# Reshaping a minibinder against a bacterial DUF2218 protein

The starting design was an 81-residue minibinder that lay with its first and third helices against a bacterial DUF2218 domain-containing protein.

Target: MTPRTSLARVATASPARYLGQLCKHFAHRIPAAHDAESGWIEFPFGRCDLAADGEVLAMSVAAANDEDLARMEDVIARHLVRFAFREPPEIVWQRGEG

Starting design: MQLSDEELEDLMEILADYFIEKAKKNPHFSKHELIKLAKSKLKAFFKYLGKHFGVSEEDIERMKDIIIFFVQDFLDDDFFN

Predicted starting complex, target first:
């Protein structure tokens, strides 16, 4: 039970589009990939897994400790709200037991 | 003629990707020079966009700032903060 995890389920009309935009942007510099309804991004300090289902974008972040987990939450949230600048979604992270 | 919310968001992504790809192809540009070039080119483009597609000055400023944010992400280590 090593990694610390956090999940955000974001309500949006365009979950697959934002999933793709997030993965494509980070892929310029770090490992990332996606298909039509799922994706992942590997940061030096953690990992994000994404899934689009209906009108929900599910973003799961994992890191080795609470400080890096907070970095993961912040970096993903800061980028999503910029891609969705017309109607920025509410992003609420729910920490799990790692 | 007006662009939808999705078209504006897609256009913003396309423009950010364009300048990131330009940075990849021109590694001799300093970060400052590239950001200055991007701001100059975006100013001209968004003047056209506002005139012909009715994009508000507020949206133009937001889009410009967001594009520069993503380009700076690519250019420096703040990418992960």
């Amino acid at each position: 039970m090593t990694p610390r995890t956090s999940l955000a389920r974001v309500a949006t009309a365009s979950p697959a589009r934002y999933l793709g935009q997030l993965c494509k942007h980070f892929a310029h510099r770090i490992p990332a990939a996606h298909d039509a309804e799922s994706g992942w991004i590997e940061f030096p300090f953690g990992r994000c897994d994404l899934a689009a289902d209906g009108e929900v974008l599910a973003m799961s972040v994992a890191a080795a400790n609470d400080e890096d987990l907070a970095r993961m939450e912040d970096v993903i949230a800061r980028h999503l709200v910029r891609f969705a600048f017309r109607e920025p979604p509410e992003i609420v992270w729910q920490r799990g037991e790692g | 003629m007006q662009l939808s919310d999705e078209e504006l968001e897609d256009l913003m992504e396309i423009l950010a990707d364009y300048f990131i790809e330009k940075a990849k192809k021109n590694p001799h540009f300093s970060k400052h020079e590239l950001i200055k070039l991007a701001k100059s080119k975006l100013k001209a483009f968004f003047k056209y966009l506002g005139k012909h597609f009715g994009v508000s000055e507020e949206d133009i400023e937001r889009m410009k700032d967001i594009i520069i944010f993503f380009v700076q992400d690519f250019l420096d280590d703040d990418f992960f903060n």

Acidic side chains on helix 1 met the target's Arg17, Lys24 and Arg86. The binder's Met12, Met63, Ile66 and Phe70 covered the target's Phe83 and Phe85, while its tail loop reached the target's Ile30 and Phe43. Every structure and binding change here was predicted by a model, not measured.

## Round 1

Phenylalanine 70 to arginine and phenylalanine 74 to tyrosine in helix 3, with phenylalanine 80 to arginine in the tail, made a far poorer predicted binder. No reliable pose emerged. Arginines probably suited neither Phe70's place beside the target's Arg82 and Phe83 nor Phe80's greasy patch.

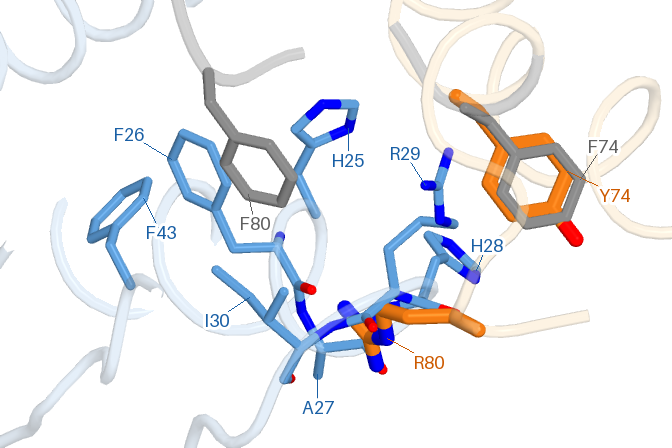
Phenylalanine 80 to arginine and phenylalanine 74 to tyrosine, overlaid on the earlier pose near the target's His28, Arg29 and Phe43, with old side chains gray, new ones orange and target residues blue. Each close-up shows one of several predicted models, with close polar atoms joined by dashes; a bond that most other predictions lack is treated as absent in the text.

## Round 2

Aspartate 10 in helix 1 and aspartate 77 and asparagine 81 in the tail all went to tyrosine, leaving predicted binding essentially unchanged. Tyr77 gained packing on the target's Arg29, perhaps offsetting lost bonds to its Arg17 and Arg78. The start remained the working design.

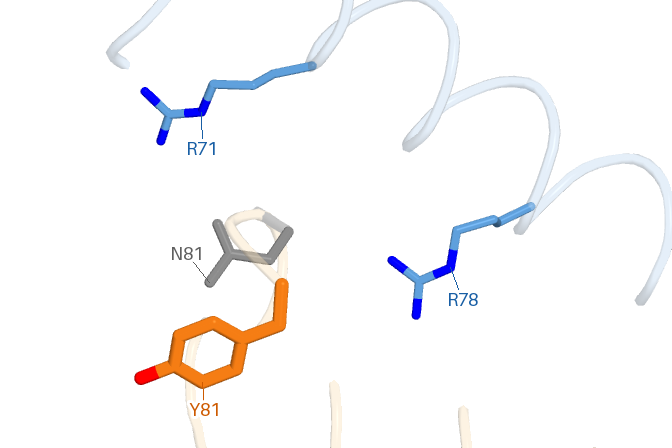
Asparagine 81 to tyrosine, with the target's Arg71 and Arg78.

## Round 3

For glutamate 13 to glutamine, leucine 75 to arginine and phenylalanine 80 to tyrosine, the predicted effect was strongly negative. Tyr80 kept the tail's packing, and position 75 still only grazed the target. On helix 1, neutral Gln13 lost the salt bridge to the target's Lys24 and the hydrogen bond to its Gln21, a plausible cost.

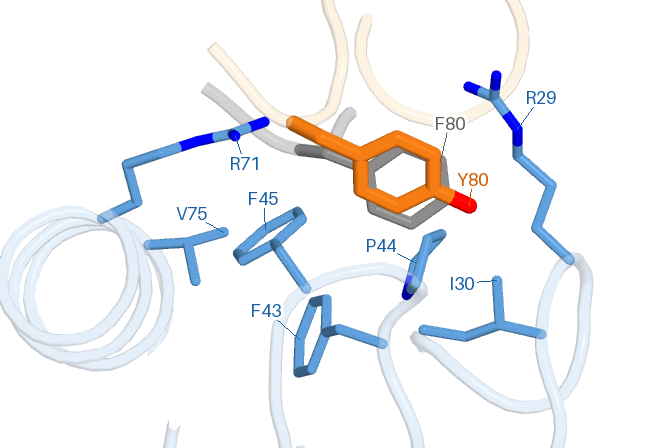
Phenylalanine 80 to tyrosine, with the target's Ile30, Phe43 and Phe45.

## Round 4

Isoleucine 20 to leucine, lysine 24 to asparagine and phenylalanine 70 to threonine gave a much poorer predicted binder, with no trustworthy pose. The first two positions had held helix 1 against the target's His28, and threonine was probably too small to cover its Phe83.

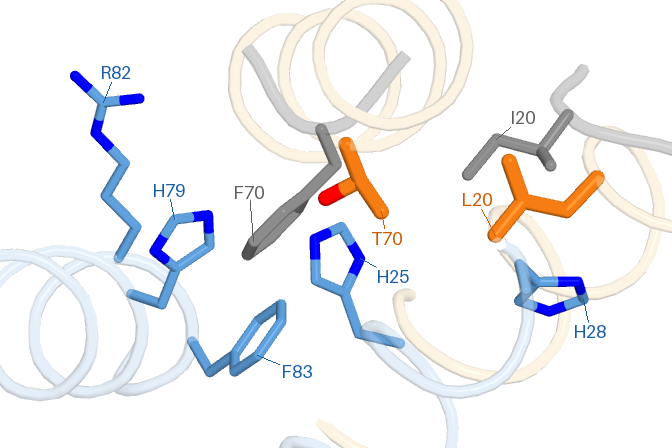
Phenylalanine 70 to threonine and isoleucine 20 to leucine, with the target's His25, His28 and Phe83.

## Round 5

Aspartate 5 to asparagine, phenylalanine 69 to glutamine and phenylalanine 79 to glycine produced a better predicted binder. On helix 1, Asn5 traded a salt bridge with the target's Arg86 for a hydrogen bond. Both discarded rings had packed on the target, but now the binder's Asp73 paired with the target's Arg82, and Phe80 reached its Phe26. Less bulk may have let these neighbours settle. All three replacements entered the working design.

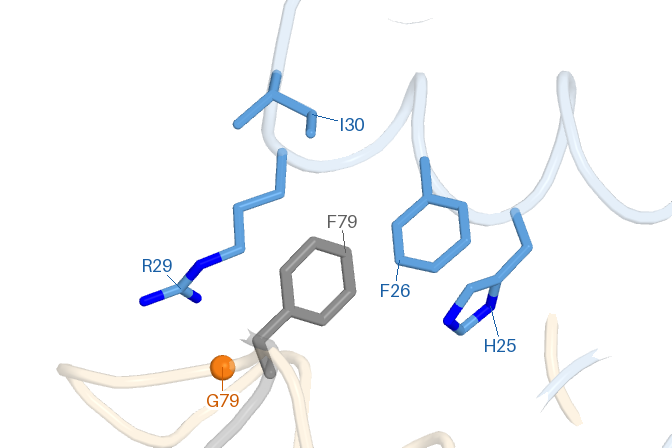
Phenylalanine 79 to glycine, with the target's His25, Phe26, Arg29 and Ile30.

## Round 6

With asparagine 5 to tyrosine and glutamate 6 to tyrosine, early in helix 1, the predicted effect was sharply negative. The pose became uncertain. The old residues had bonded to the target's Arg86 and Arg17, respectively, which bulky neutral rings might do less well.

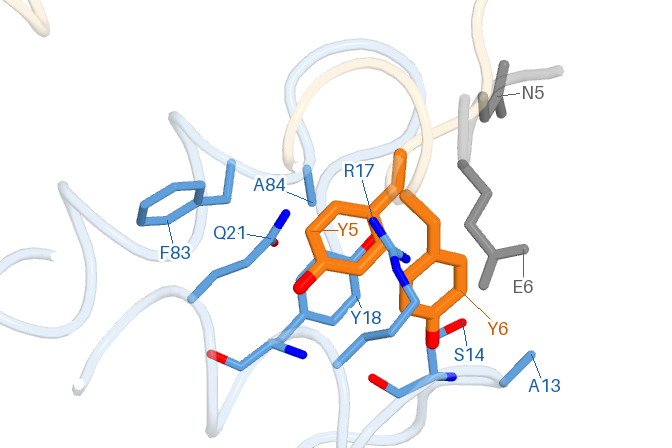
Asparagine 5 and glutamate 6 to tyrosine, overlaid on the earlier pose near the target's Arg17 and Tyr18.

## Round 7

A far poorer predicted binder came from phenylalanine 70 to serine with aspartate 78 to tyrosine. The model could not place it confidently. Serine offered little nonpolar surface to the target's Phe83, and the tail lost the charge that had paired with the target's Arg71.

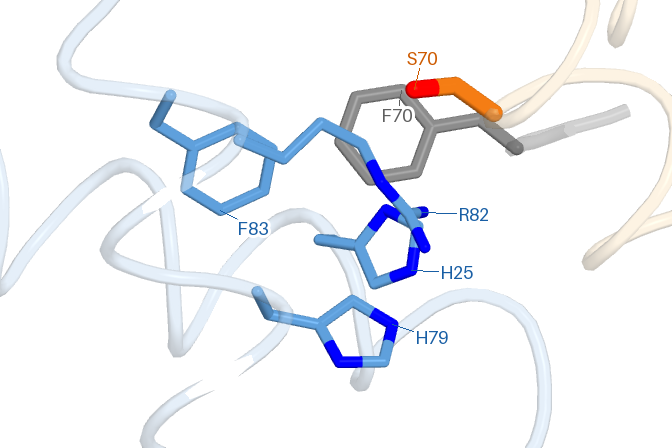
Phenylalanine 70 to serine, with the target's His25, His79, Arg82 and Phe83.

## Round 8

Methionine 12 to glycine and arginine 62 to glutamine had a large negative predicted effect, and no dependable pose resulted. Both residues had touched the target's Phe85, from helices 1 and 3. Glycine could both leave a cavity and loosen its helix.

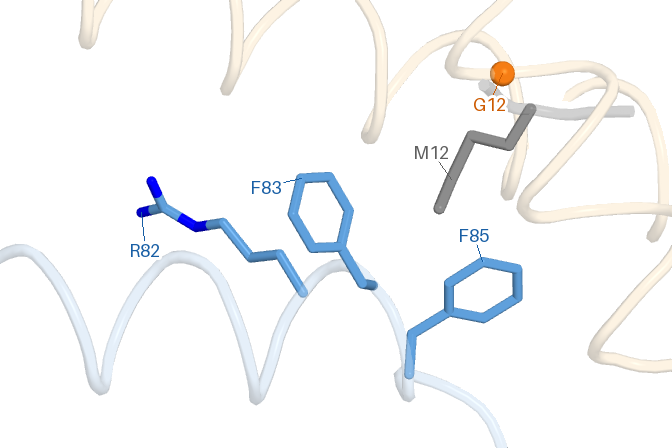
Methionine 12 to glycine, with the target's Phe83 and Phe85.

## Round 9

Glutamate 13 to asparagine and lysine 24 to glutamate, both in helix 1, made a poorer predicted binder. Hydrogen bonds to the target's Gln21 and His28 survived. The salt bridge to the target's Lys24 did not, again suggesting that position 13 benefited from a negative charge.

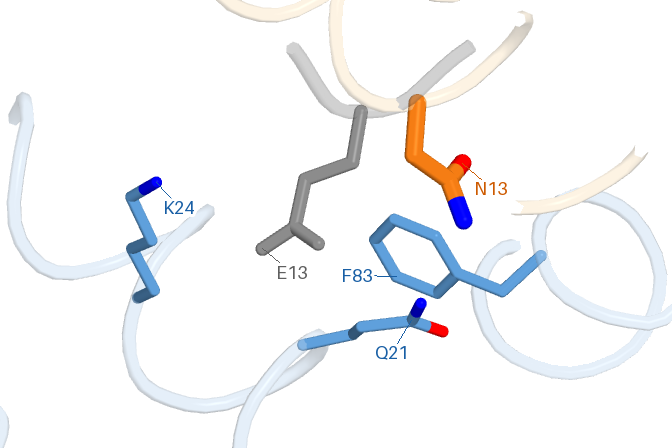
Glutamate 13 to asparagine, with the target's Gln21, Lys24 and Phe83.

## Round 10

The predicted effect of glutamate 6 to leucine, phenylalanine 70 to tyrosine and phenylalanine 74 to isoleucine was heavily negative. Leu6 could not form the salt bridge with the target's Arg17. On helix 3, Tyr70 lost the target's His79, while Ile74 lost its His28 and a backbone hydrogen bond to its Arg29.

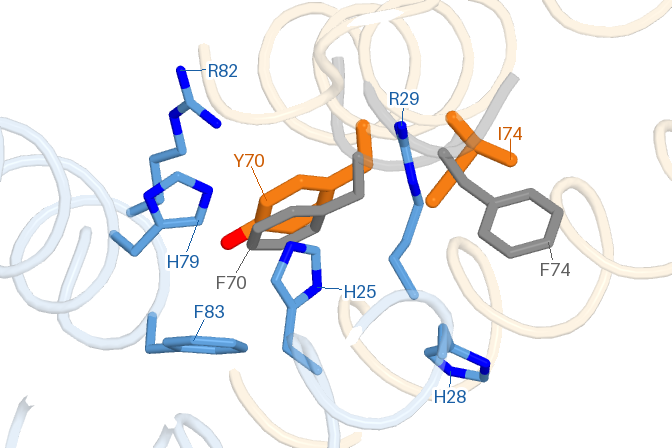
Phenylalanine 70 to tyrosine and phenylalanine 74 to isoleucine, with the target's His25, His28 and Arg29.

## Round 11

Aspartate 17 to phenylalanine with phenylalanine 70 to leucine yielded a poorer predicted binder. On helix 1, packing replaced a hydrogen bond to the target's His28. Leu70 kept the target's His25 and Phe83 but lost its His79 and Arg82, and the binder's Met12 and Glu13 slipped off that phenylalanine.

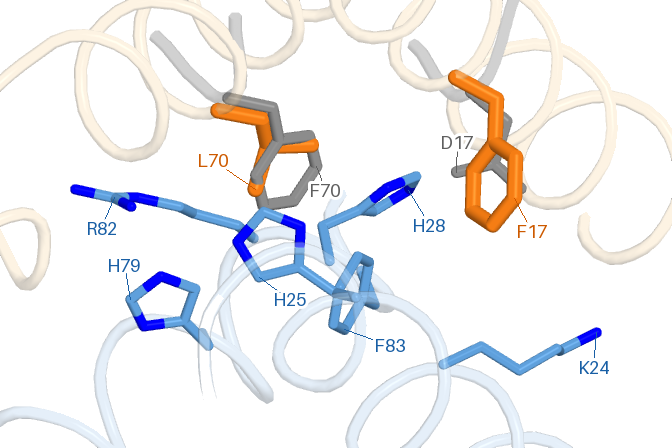
Phenylalanine 70 to leucine and aspartate 17 to phenylalanine, with the target's His25, His28 and Phe83.

## Round 12

For lysine 24 to arginine, glycine 79 to histidine and phenylalanine 80 to tyrosine, the predicted effect was negative. The binder's Arg24 no longer bonded to the target's His28. In the tail, His79 leaned on the target's Arg29, but Tyr80 lost that residue and the target's Phe26, possibly through crowding.

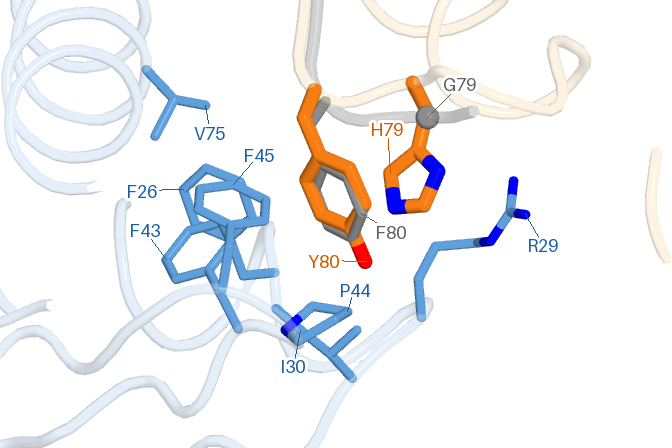
Phenylalanine 80 to tyrosine and glycine 79 to histidine, with the target's Phe26, Arg29 and Phe43.

## Round 13

Aspartate 78 to tyrosine and glycine 79 to tryptophan, neighbours in the tail, gave a far poorer predicted binder. Trp79 nestled against the target's Phe26, Arg29 and Phe43. However, the binder's Phe80 lost the target's Phe26, and the salt bridge to its Arg71 vanished. The new packing apparently could not compensate.

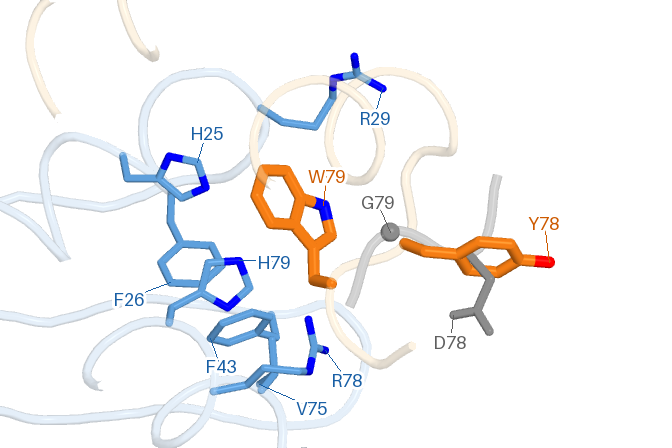
Glycine 79 to tryptophan and aspartate 78 to tyrosine, with the old binder overlaid on the new pose near the target's Phe26, Arg29 and Phe43.

## Round 14

In helix 3, arginine 62 to tyrosine and methionine 63 to valine had a strongly negative predicted effect. Both still touched the target's Phe85, but the hydrogen bond to its backbone went, as did packing from the binder's Ile66. A bulky ring beside a short, branched residue may have fitted badly.

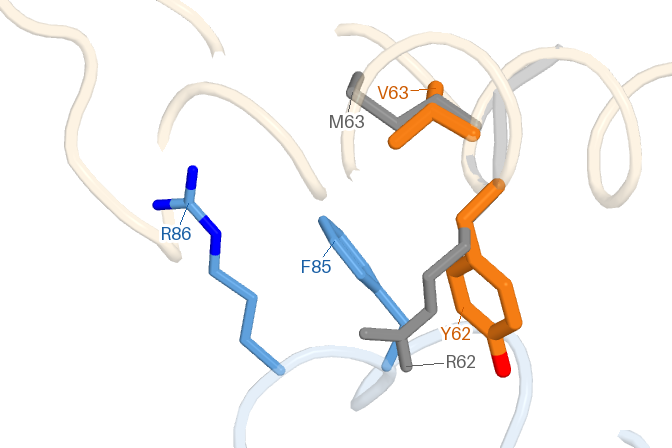
Arginine 62 to tyrosine and methionine 63 to valine, with the target's Phe85 and Arg86.

## Round 15

Glutamate 9 to glycine, aspartate 76 to phenylalanine and phenylalanine 80 to methionine made a much poorer predicted binder. Helix 1 lost Glu9's bonds to the target's Arg17 and Tyr18. Phe76 made no lasting contact, and Met80 kept only the target's Pro44 and Phe45, so both ends of the interface thinned.

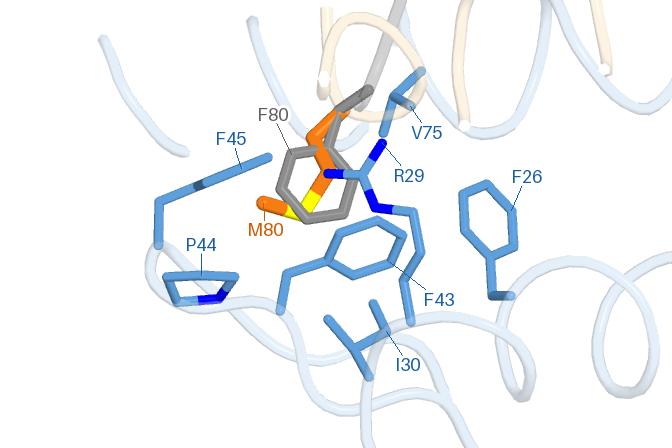
Phenylalanine 80 to methionine, with the target's Phe26, Ile30, Pro44 and Phe45.

## Round 16

For arginine 62 to glutamine with phenylalanine 70 to leucine, both in helix 3, the predicted effect was positive. Gln62 lost the backbone hydrogen bond to the target's Phe85 but kept the packing. Leu70 retained the target's His25, Arg82 and Phe83, and the binder's Glu9 gained a hydrogen bond to the backbone of the target's Arg86.

Both replacements joined the working design. Each had appeared in a poorer variant, which casts suspicion on their earlier partners, Gly12 and Phe17, though neither replacement was tested alone.

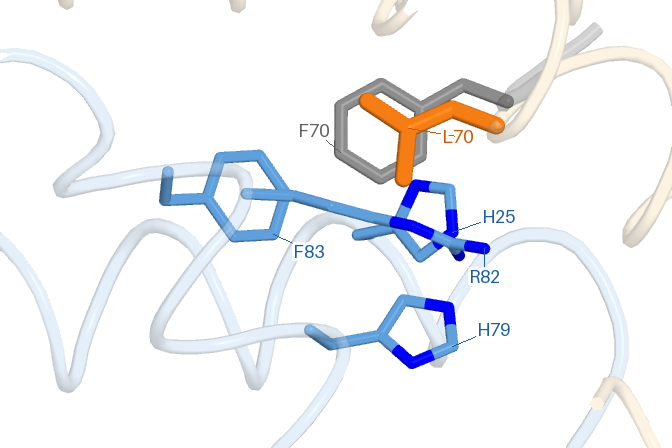
Phenylalanine 70 to leucine, with the target's His25, Arg82 and Phe83.

## Round 17

Aspartate 17 to phenylalanine, aspartate 59 to histidine and phenylalanine 74 to tryptophan produced a far poorer predicted binder, without a credible pose. Asp59, on helix 3, had paired with the target's Arg86. The other two flanked the target's His28, where larger rings may not have fitted.

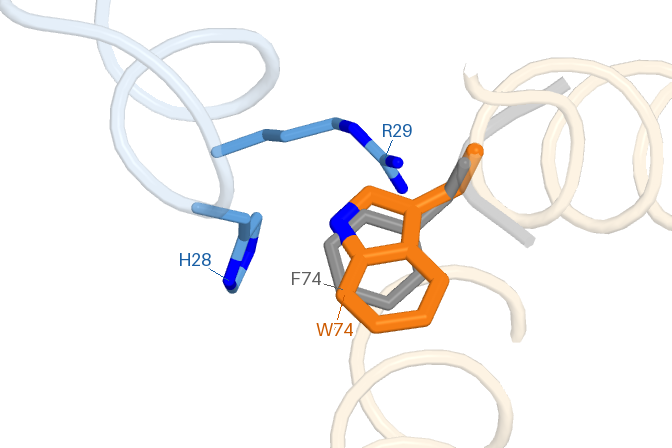
Phenylalanine 74 to tryptophan, with the target's His28 and Arg29.

## Round 18

The predicted effect of aspartate 59 to histidine and aspartate 77 to alanine was large and negative. His59 still hydrogen-bonded to the target's Arg86, but salt bridges to its Arg86, Arg29 and Arg71 all disappeared. Charge pairing seemed to matter beyond simple contact.

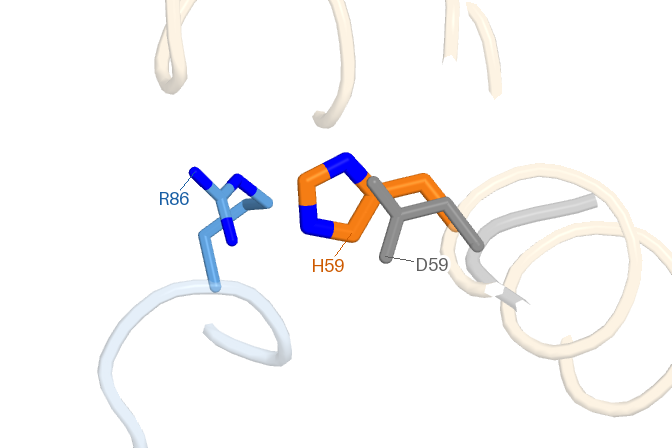
Aspartate 59 to histidine, with the target's Arg86.

## Round 19

Alanine 16 to serine, isoleucine 66 to alanine and aspartate 77 to alanine left a much poorer predicted binder. Position 16, on helix 1, had no stable target contact either way. On helix 3, Ala66 no longer reached the target's Phe85, and the tail again lost its salt bridge to the target's Arg29.

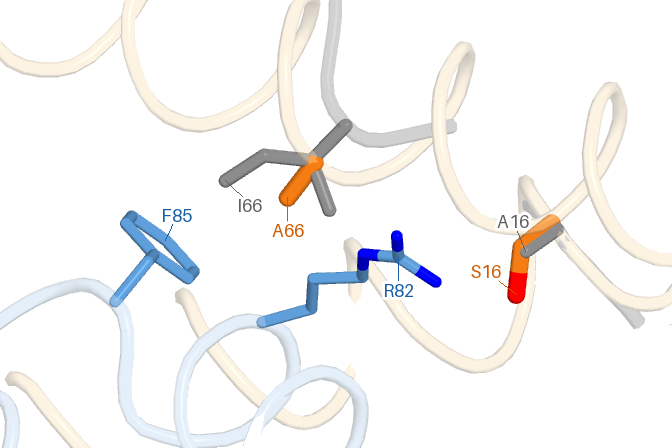
Isoleucine 66 to alanine and alanine 16 to serine, with the target's Arg82 and Phe85.

## What this target wants

The best design came from round 16 and carried Asn5, Gln62, Gln69, Leu70 and Gly79. It was a far better predicted binder than the start, with a confidently modelled interface.

Final design: MQLSNEELEDLMEILADYFIEKAKKNPHFSKHELIKLAKSKLKAFFKYLGKHFGVSEEDIEQMKDIIIQLVQDFLDDDGFN

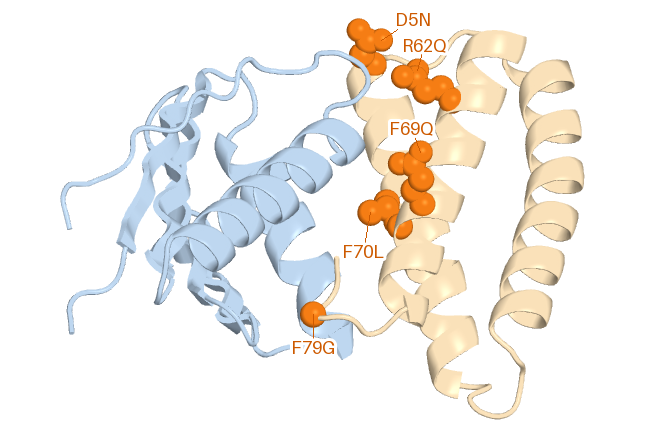
The final complex, with the target pale blue, the binder pale orange and side chains changed from the start as orange spheres.

Because replacements came in groups, the lessons for single positions are inferences. The predictions favor a nonpolar centre over the target's Phe83 and Phe85, built from the binder's Met12, Met63, Ile66 and Leu70. Around it, they favor acids facing basic residues: Glu6 and Glu9 for the target's Arg17, Glu13 for its Lys24, Asp59 for its Arg86, Asp73 for its Arg82, Asp77 for its Arg29 and Asp78 for its Arg71. They also favor keeping the binder's Asp17 and Phe74 beside the target's His28, and Phe80 by its Ile30.

The predictions argue against stripping those charges, shrinking the central side chains to glycine or alanine, putting polar residues at binder position 70, or restoring bulk at position 79. On this surface, extra aromatic packing did not by itself make a better predicted binder.